Client: The target is the DSP-PTPase phosphatase fused to NAD+ Kinase domain-containing protein.

Target sequence: MVNTIFNFYAYSNKLAAGGQPTEEQIIALKDDGFEAIVSISPTSTKNYLPAEAEVTEKLNLEYVHYPIDCSNLKDNHYHMFKNIMKGLAGKKVFVHCGGNIKSSNLIHMYNVLEHGVSEKESIKELKRIQQPEEKWFDYFKRMGLQGLS

Starting minibinder: MTEEEIERIQKQAGKAIAFYLKNVPKRITIPDPSSDYSDEQYAEELRKLFRLLYDRMTPEQREELLKELAQ

Predicted complex (target, then binder):
């Protein structure tokens, strides 16, 4: 079941995020009608699944791997994430990293900046998933959010 | 390579990736921007990705992409 994925969160019937799925959980994503998986985990991530791309392809899911090491957040990290999400518009997408910290932060930005979701409401949603670190609030402000905490 | 050229390459690659995902649903692995690459080395990796994606497109898709990049 997809809700067993670590720190799983469904934003809508077309978008969910979570931590690193196992092979069995990727099968569950396919069975739940997901069409694409976006991984932003570096291959050095502690719980990285080496077979992820291969399993995903065998299930005929679209697979995008854009590893982000957030030790130095650059403007293009968000811009590339934005373009990936725009390219997958209309599909049922699962976005993940190791623990849904990076994924949920990027989706918060995406919802506010690209879809006009109230930052006040979006930050409440984000806090149901995790408490962002100070560097992420700095990044939110840098990329055009108010940085509400 | 200038900072302006690096930014242009990043922007064009992002648009090409969005276009590719809409029109050619296949696997994409994007180079890690936070690895040991300098900004110039990363821009070169994005040029390589752009050429790869472009070569996988039909002539009609290439023309459509170029129109989008010109906007």
């Amino acid at each position: 079941m997809v809700n067993t994925i670590f720190n799983f969160y469904a934003y809508s019937n077309k978008l969910a995020a979570g931590g690193q799925p196992t092979e069995e959980q990727i099968i569950a994503l396919k069975d739940d009608g997901f069409e694409a998986i976006v991984s932003i985990s570096p291959t050095s991530t502690k719980n990285y699944l080496p077979a992820e791309a291969e399993v995903t392809e065998k299930l005929n899911l679209e697979y995008v791997h854009y590893p982000i090491d957030c030790s130095n957040l650059k403007d293009n990290h968000y811009h590339m994430f934005k373009n990936i999400m725009k390219g997958l518009a209309g599909k049922k997408v699962f976005v993940h990293c190791g623990g849904n910290i990076k994924s949920s932060n990027l989706i918060h930005m995406y919802n506010v900046l690209e879809h006009g979701v109230s930052e006040k409401e979006s930050i409440k949603e984000l806090k149901r998933i995790q408490q962002p670190e100070e560097k992420w609030f700095d990044y939110f402000k840098r990329m055009g959010l108010q940085g509400l905490s | 390579m200038t900072e302006e050229e690096i930014e242009r390459i990043q922007k064009q690659a992002g648009k090409a990736i969005a276009f590719y995902l809409k029109n050619v649903p296949k696997r994409i692995t994007i180079p890690d921007p936070s690895s040991d690459y300098s900004d110039e080395q990363y821009a070169e990796e994005l040029r390589k990705l752009f050429r790869l994606l472009y070569d996988r497109m039909t002539p009609e898709q290439r023309e459509e992409l170029l129109k989008e990049l010109a906007q």

Consultant: All structures and outcomes here are computed predictions, untested by experiment.

Client: G14, in the binder's first helix, grazes target M80 and N83. Does G14I make a better binder?

Consultant: No, a worse one is predicted, with no reliable pose. A branched side chain may crowd the target helix.

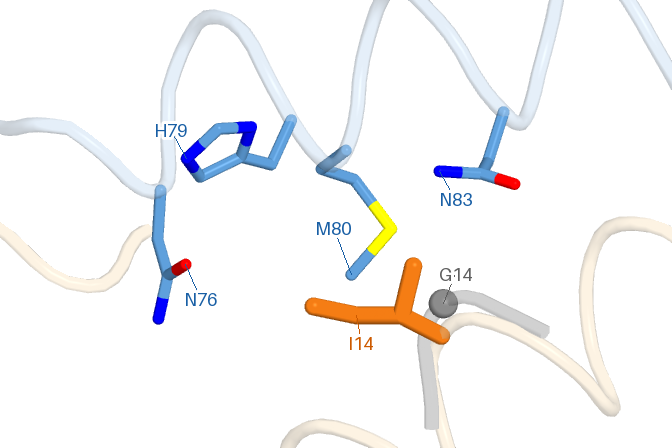
G14I near target M80 and N83, with the old residue gray, the new one orange and target residues blue. Each close-up shows one of several predicted models, with close polar atoms joined by dashes; the text goes by what most predictions agree on, which may be fewer bonds.

Client: Binder L46, in the second helix, brushes target M80. Would L46Q disrupt binding?

Consultant: No, it enhances predicted binding and becomes the current lead. Q46 only skims target N76 and M80, so the benefit may be indirect: binder I17, I28 and T29 gain packing, while P33 and S34 lose contacts.

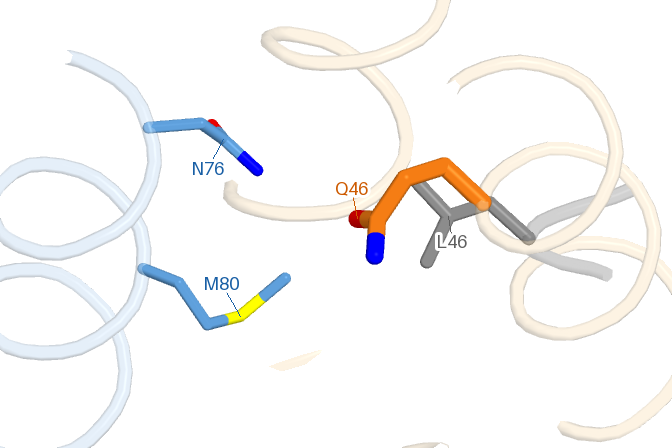
L46Q beside target N76 and M80.

Client: Back at binder G14, near target M80 and N83, should we expect G14E to help?

Consultant: Yes, improvement is expected, and it is kept. E14 packs against target H79, M80 and N83, though binder Q10 and K22 lose packing. Flexible and unbranched near the backbone, glutamate probably fits where isoleucine cannot.

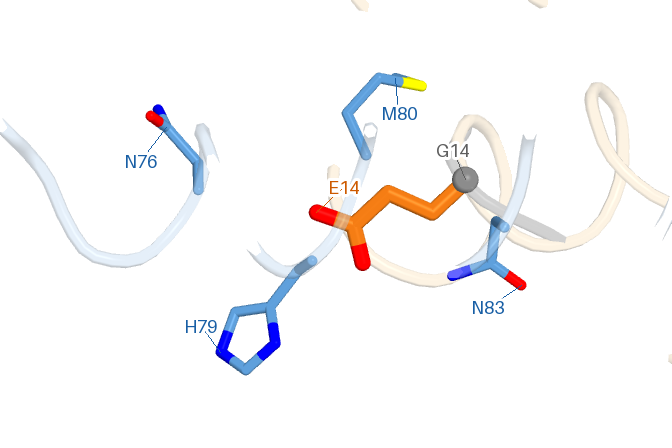
G14E with target H79, M80 and N83.

Client: Binder A18 rests on target N83, while R27, on the binder's strand, touches target Y63 and forms a salt bridge with E57. Would A18T/R27K be preferred over the current lead?

Consultant: Yes, it is predicted to bind better, and both mutations stay. T18 hydrogen-bonds to target N83's side chain and backbone and packs against K86 and G87. K27 retains the salt bridge. Threonine's hydroxyl may explain the gain, but neither mutation appears alone.

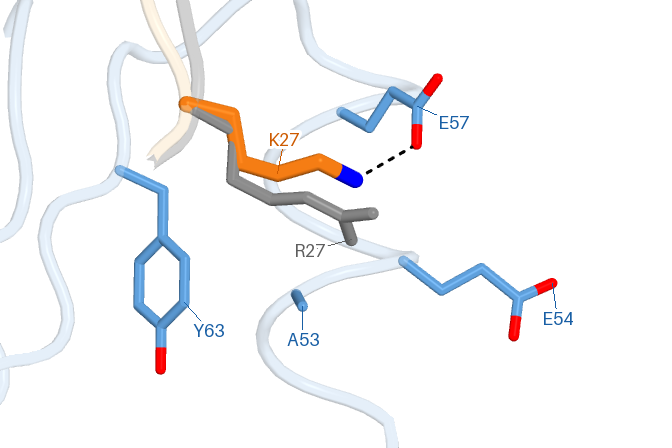
R27K with target E57 and Y63.

Client: Binder P25, in the loop before the strand, has no lasting target contact. What does P25G do?

Consultant: It strengthens modelled binding and is carried forward. G25 merely grazes target E62, which explains little; glycine may let the loop turn more easily.

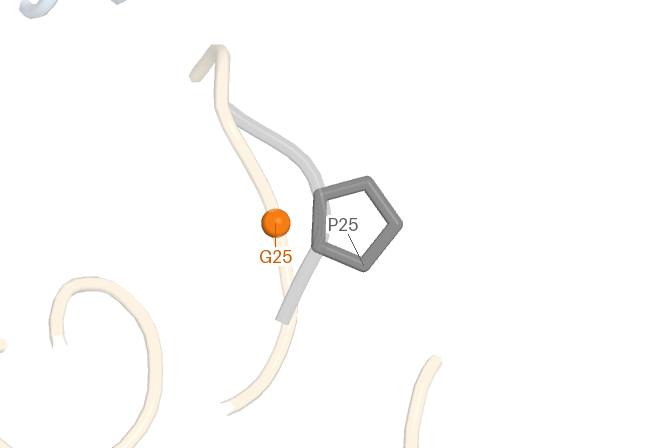
P25G in the binder's loop.

Client: Binder K22 touches target G87, and L49 brushes target M80. Binder loop residue D32 packs against target I68 and hydrogen-bonds to D69 and H77. Does K22A/D32E/L49F make the binder less effective?

Consultant: No, it is predicted to be equally effective, so the current lead stands. A22 makes a backbone hydrogen bond with target G87, E32 keeps the H77 bond but loses D69, and F49 has no stable contact. Small gains and losses may cancel.

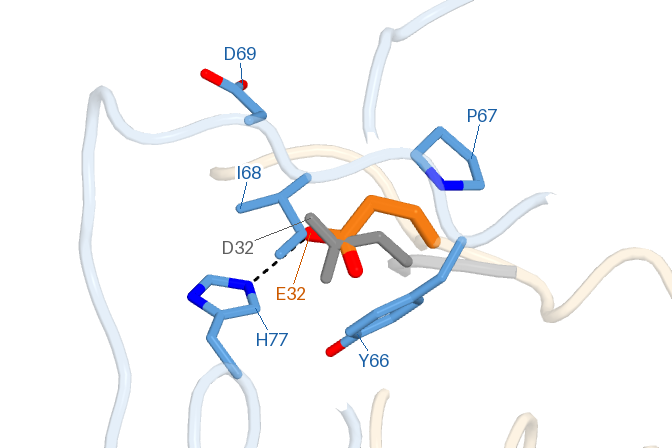
D32E with target P67, I68, D69 and H77.

Client: Does D32L, replacing that same hydrogen-bonding aspartate, make a better binder?

Consultant: No, it is computed to be no different and is not kept. L32 lies against target Y66 and P67, so nonpolar packing may compensate for the lost hydrogen bonds.

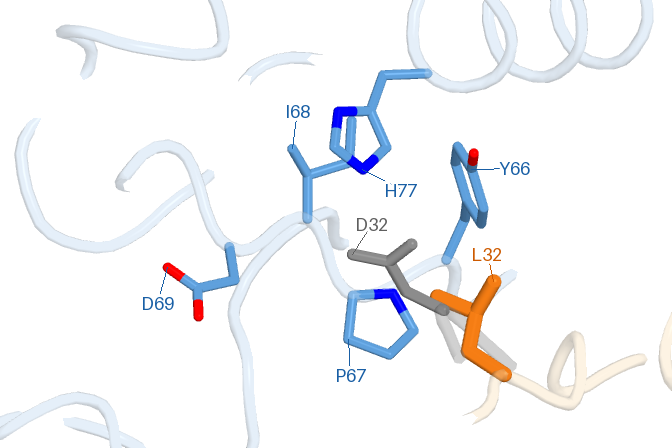
D32L with target Y66, P67, D69 and H77.

Client: Would K22R, where the binder's first helix meets target G87, disrupt binding?

Consultant: No, predicted binding looks undisturbed, and lysine stays. R22 adds a hydrogen bond to target K86's backbone, perhaps worth little in competition with water.

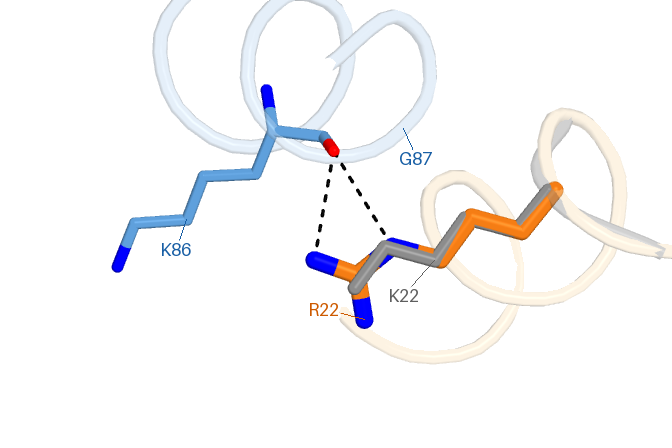
K22R beside target K86 and G87.

Client: Binder I17, in the first helix, sits against target M80 and I84. Should we expect I17V to improve things?

Consultant: No, expect no meaningful change; isoleucine remains. V17 reaches both residues, suggesting a smaller hydrophobic side chain suffices.

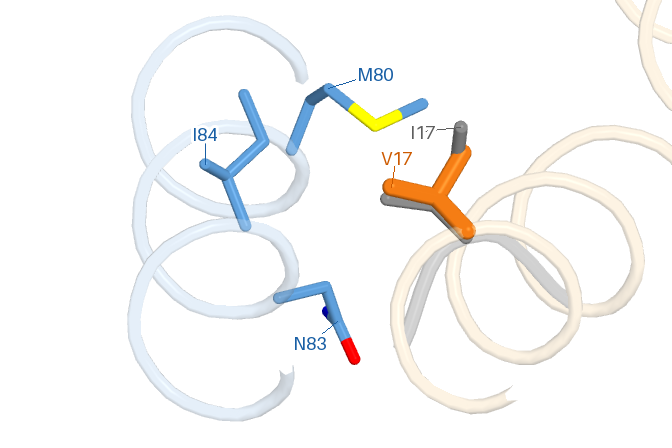
I17V with target M80 and I84.

Client: Binder E14 contacts target H79, M80 and N83; I17 meets target M80 and I84; K22 meets target G87. Would E14V/I17R/K22H be preferred?

Consultant: No, the current lead is predicted to bind far better. The variant has no dependable pose. Arginine may bury a charge in a hydrophobic patch, and valine branches like the earlier isoleucine at 14, but their effects cannot be separated.

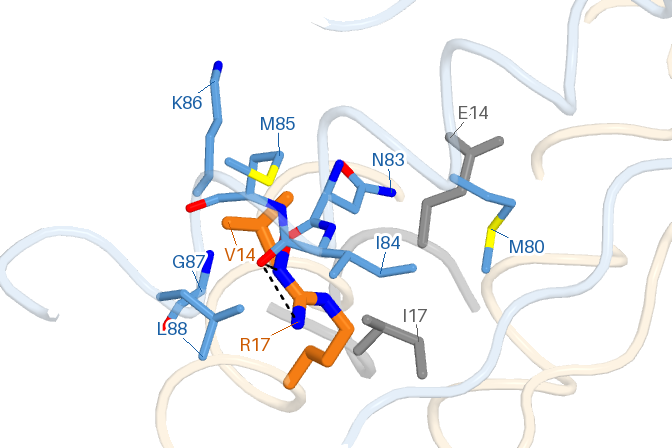
I17R and E14V with target M80, N83 and I84.

Client: Binder K26 touches target E62 and bonds to Y63's backbone. On the binder's strand, I30 packs against target Y66, M80 and I84. What does K26L/I30T do?

Consultant: Nothing notable; modelled binding holds steady, and neither is kept. L26 preserves its contacts. T30 loses target M80 and I84 but adds a hydrogen bond to H65's backbone, possibly an even trade.

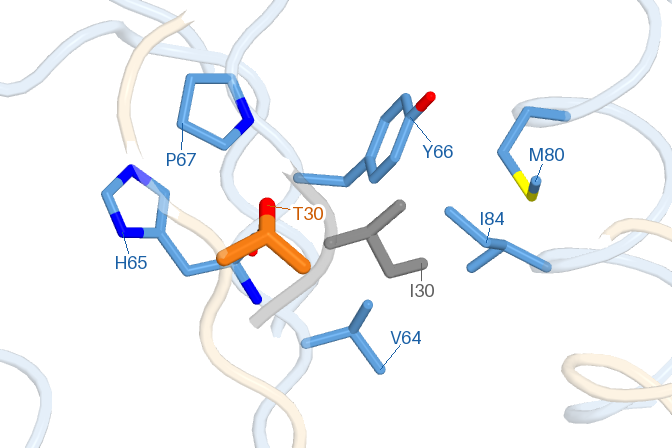
I30T with target H65, Y66, M80 and I84.

Client: Does K22Y, next to target G87, make the binder less effective?

Consultant: No, equally effective in the predictions, so the current lead holds. Y22 still touches G87 and adds a bond between backbones; the ring seems to offer little.

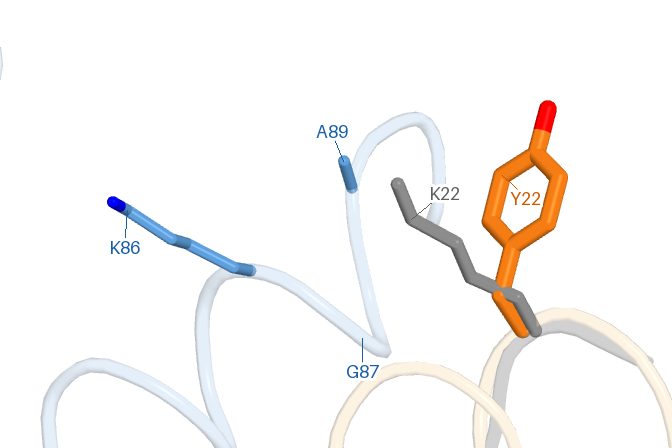
K22Y near target K86, G87 and A89.

Client: Binder K26 contacts target E62 and Y63, D32 contacts target I68, D69 and H77, and binder P33 has no regular partner. Does K26G/D32L/P33Y make a better binder?

Consultant: Yes, it is predicted to, and all three loop mutations are kept. G26 retains the backbone bond to target Y63, L32 meets target P67, and Y33 reaches target K74 and N76. Binder D39 also regains a salt bridge with K74. Since D32L alone is neutral, the gain probably involves tyrosine's reach, glycine's flexibility or both.

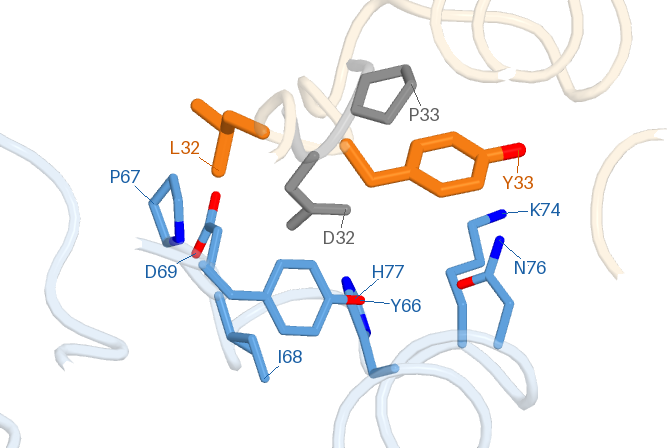
D32L and P33Y with target P67, K74 and N76.

Client: Binder I17 contacts target M80 and I84, K22 target G87, and D39 target K74. Would I17L/K22Y/D39P disrupt binding?

Consultant: No, computed binding looks undisturbed, and the variant is set aside. L17 and Y22 keep those partners, while P39 loses the salt bridge. New packing by binder S35 and Y42 may compensate.

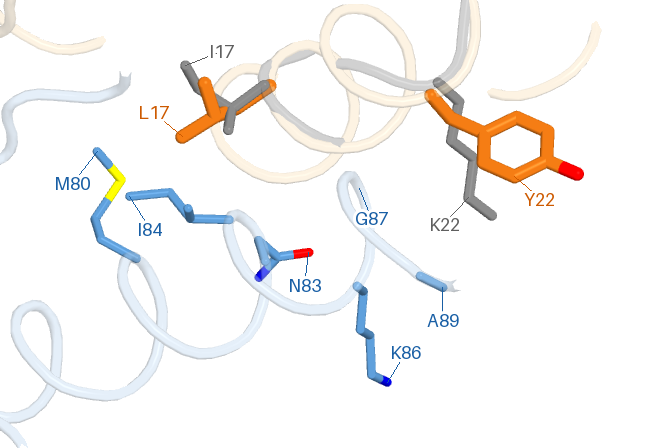
I17L and K22Y with target M80, I84 and G87.

Client: Binder Q10, in the first helix, leans on target N76. Should we expect improvement from Q10M?

Consultant: No, expect essentially the same binding; glutamine stays. M10 hardly reaches N76, suggesting this contact matters little.

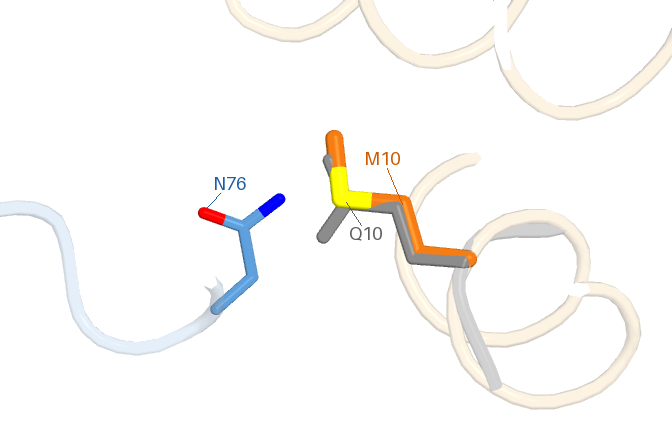
Q10M beside target N76.

Client: Binder T18 hydrogen-bonds to target N83, L21 nestles among target V64, I84, G87 and L88, and G25 skims target E62. Would T18I/L21K/G25N be preferred?

Consultant: No, predictions favor the current lead by a wide margin, and the variant cannot be reliably placed. Lysine in a hydrophobic pocket is a likely cause, though losing the hydroxyl at 18 or glycine at 25 could contribute.

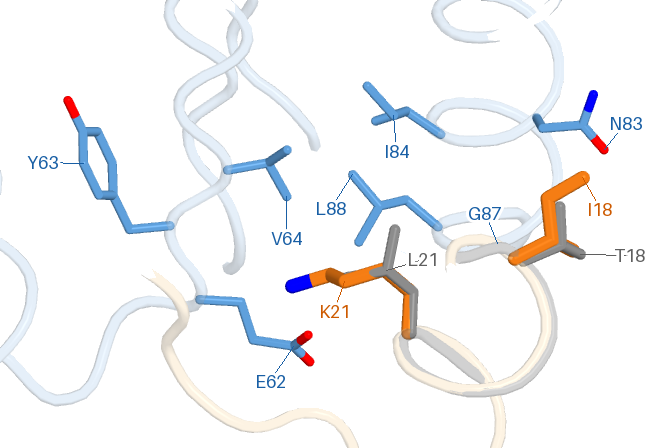
L21K and T18I, overlaid on the current lead's pose, with target V64, N83, I84 and L88.

Client: Binder G25 lies near target E62, and Y42, in the binder's second helix, brushes target Y66 and N76. What does G25P/Y42Q do?

Consultant: It weakens predicted binding and is dropped. Q42 hydrogen-bonds to target N76, but binder G26 loses its backbone bond to target Y63. Proline may strain the loop, consistent with P25G's benefit, although Y42Q could also matter.

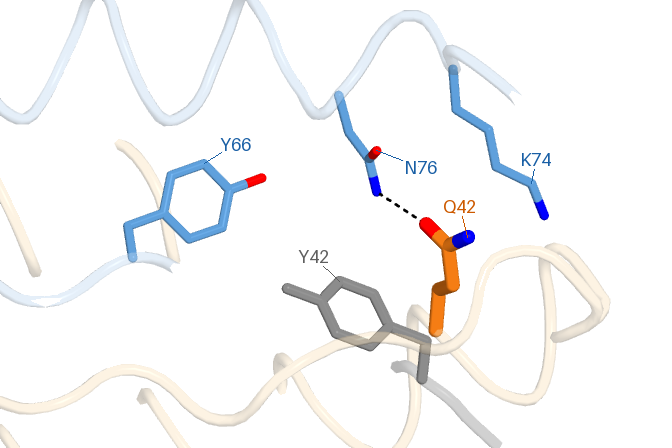
Y42Q with target Y66, K74 and N76.

Client: Binder K22 still rests on target G87. Does K22R make this current lead less effective?

Consultant: No, it is again modelled as equally effective, and is not adopted. R22 only grazes target K86 and G87, suggesting a peripheral position.

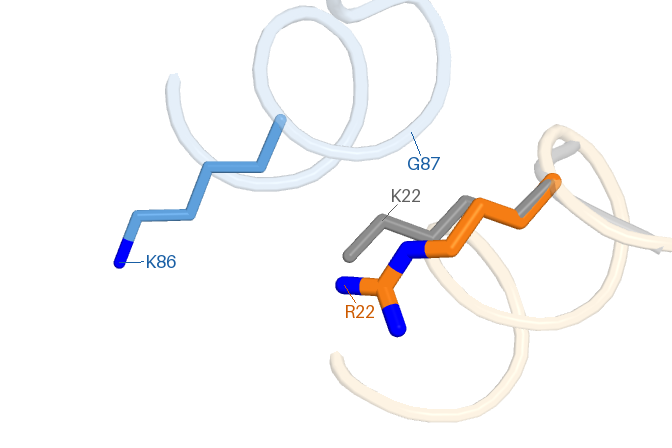
K22R with target K86 and G87.

Client: Binder I28 pairs its strand backbone with target Y63 and H65. Does I28T make a better binder?

Consultant: No, a worse one is predicted, so isoleucine stays. The backbone bonds survive, but binder I17 loses target I84 and D39 loses its salt bridge. A polar side chain here may unsettle the packing that positions the binder.

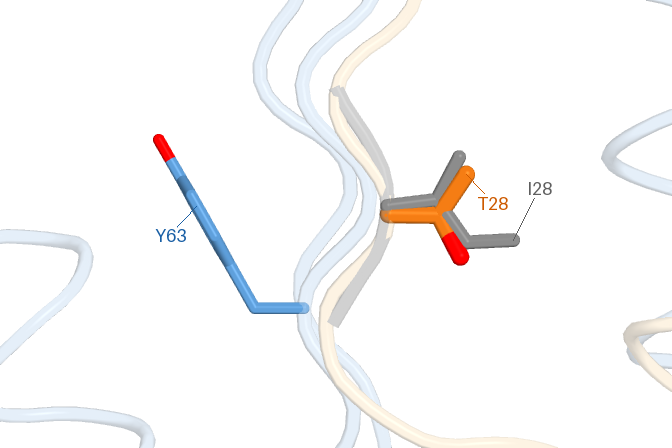
I28T beside target Y63.

Client: Which design is best overall?

Consultant: The one carrying G14E/A18T/P25G/K26G/R27K/D32L/P33Y/L46Q. It is predicted to bind far better than the start, with a confidently modelled interface.

Final sequence: MTEEEIERIQKQAEKAITFYLKNVGGKITIPLYSSDYSDEQYAEEQRKLFRLLYDRMTPEQREELLKELAQ

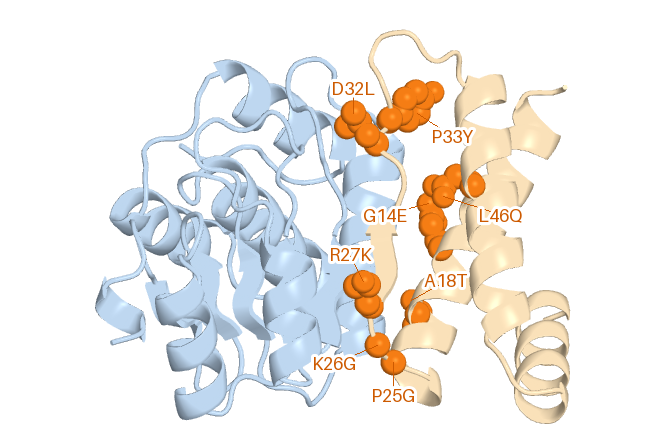
The final complex, with the target pale blue, the binder pale orange and mutated side chains as orange spheres.

Client: What does this target want from a binder?

Consultant: The predictions favor a hydrophobic center beside a paired strand. Binder I17 and L21 cover target V64, M80, I84 and L88, while the backbones of binder G26, I28 and I30 pair with target Y63 and H65.

Around that center, they favor glutamate at binder position 14, glycine at 25 and glutamine at 46, each supported by a single mutation. A hydrogen-bonding threonine at 18, a positive residue at 27 facing target E57, and tyrosine at 33 also look suitable, though their evidence comes from combinations. Binder positions 10, 22 and 32 tolerate the substitutions tried.

They argue against isoleucine at 14, proline at 25 and threonine at 28 and, less directly, against valine at 14 or a positive charge at 17 or 21.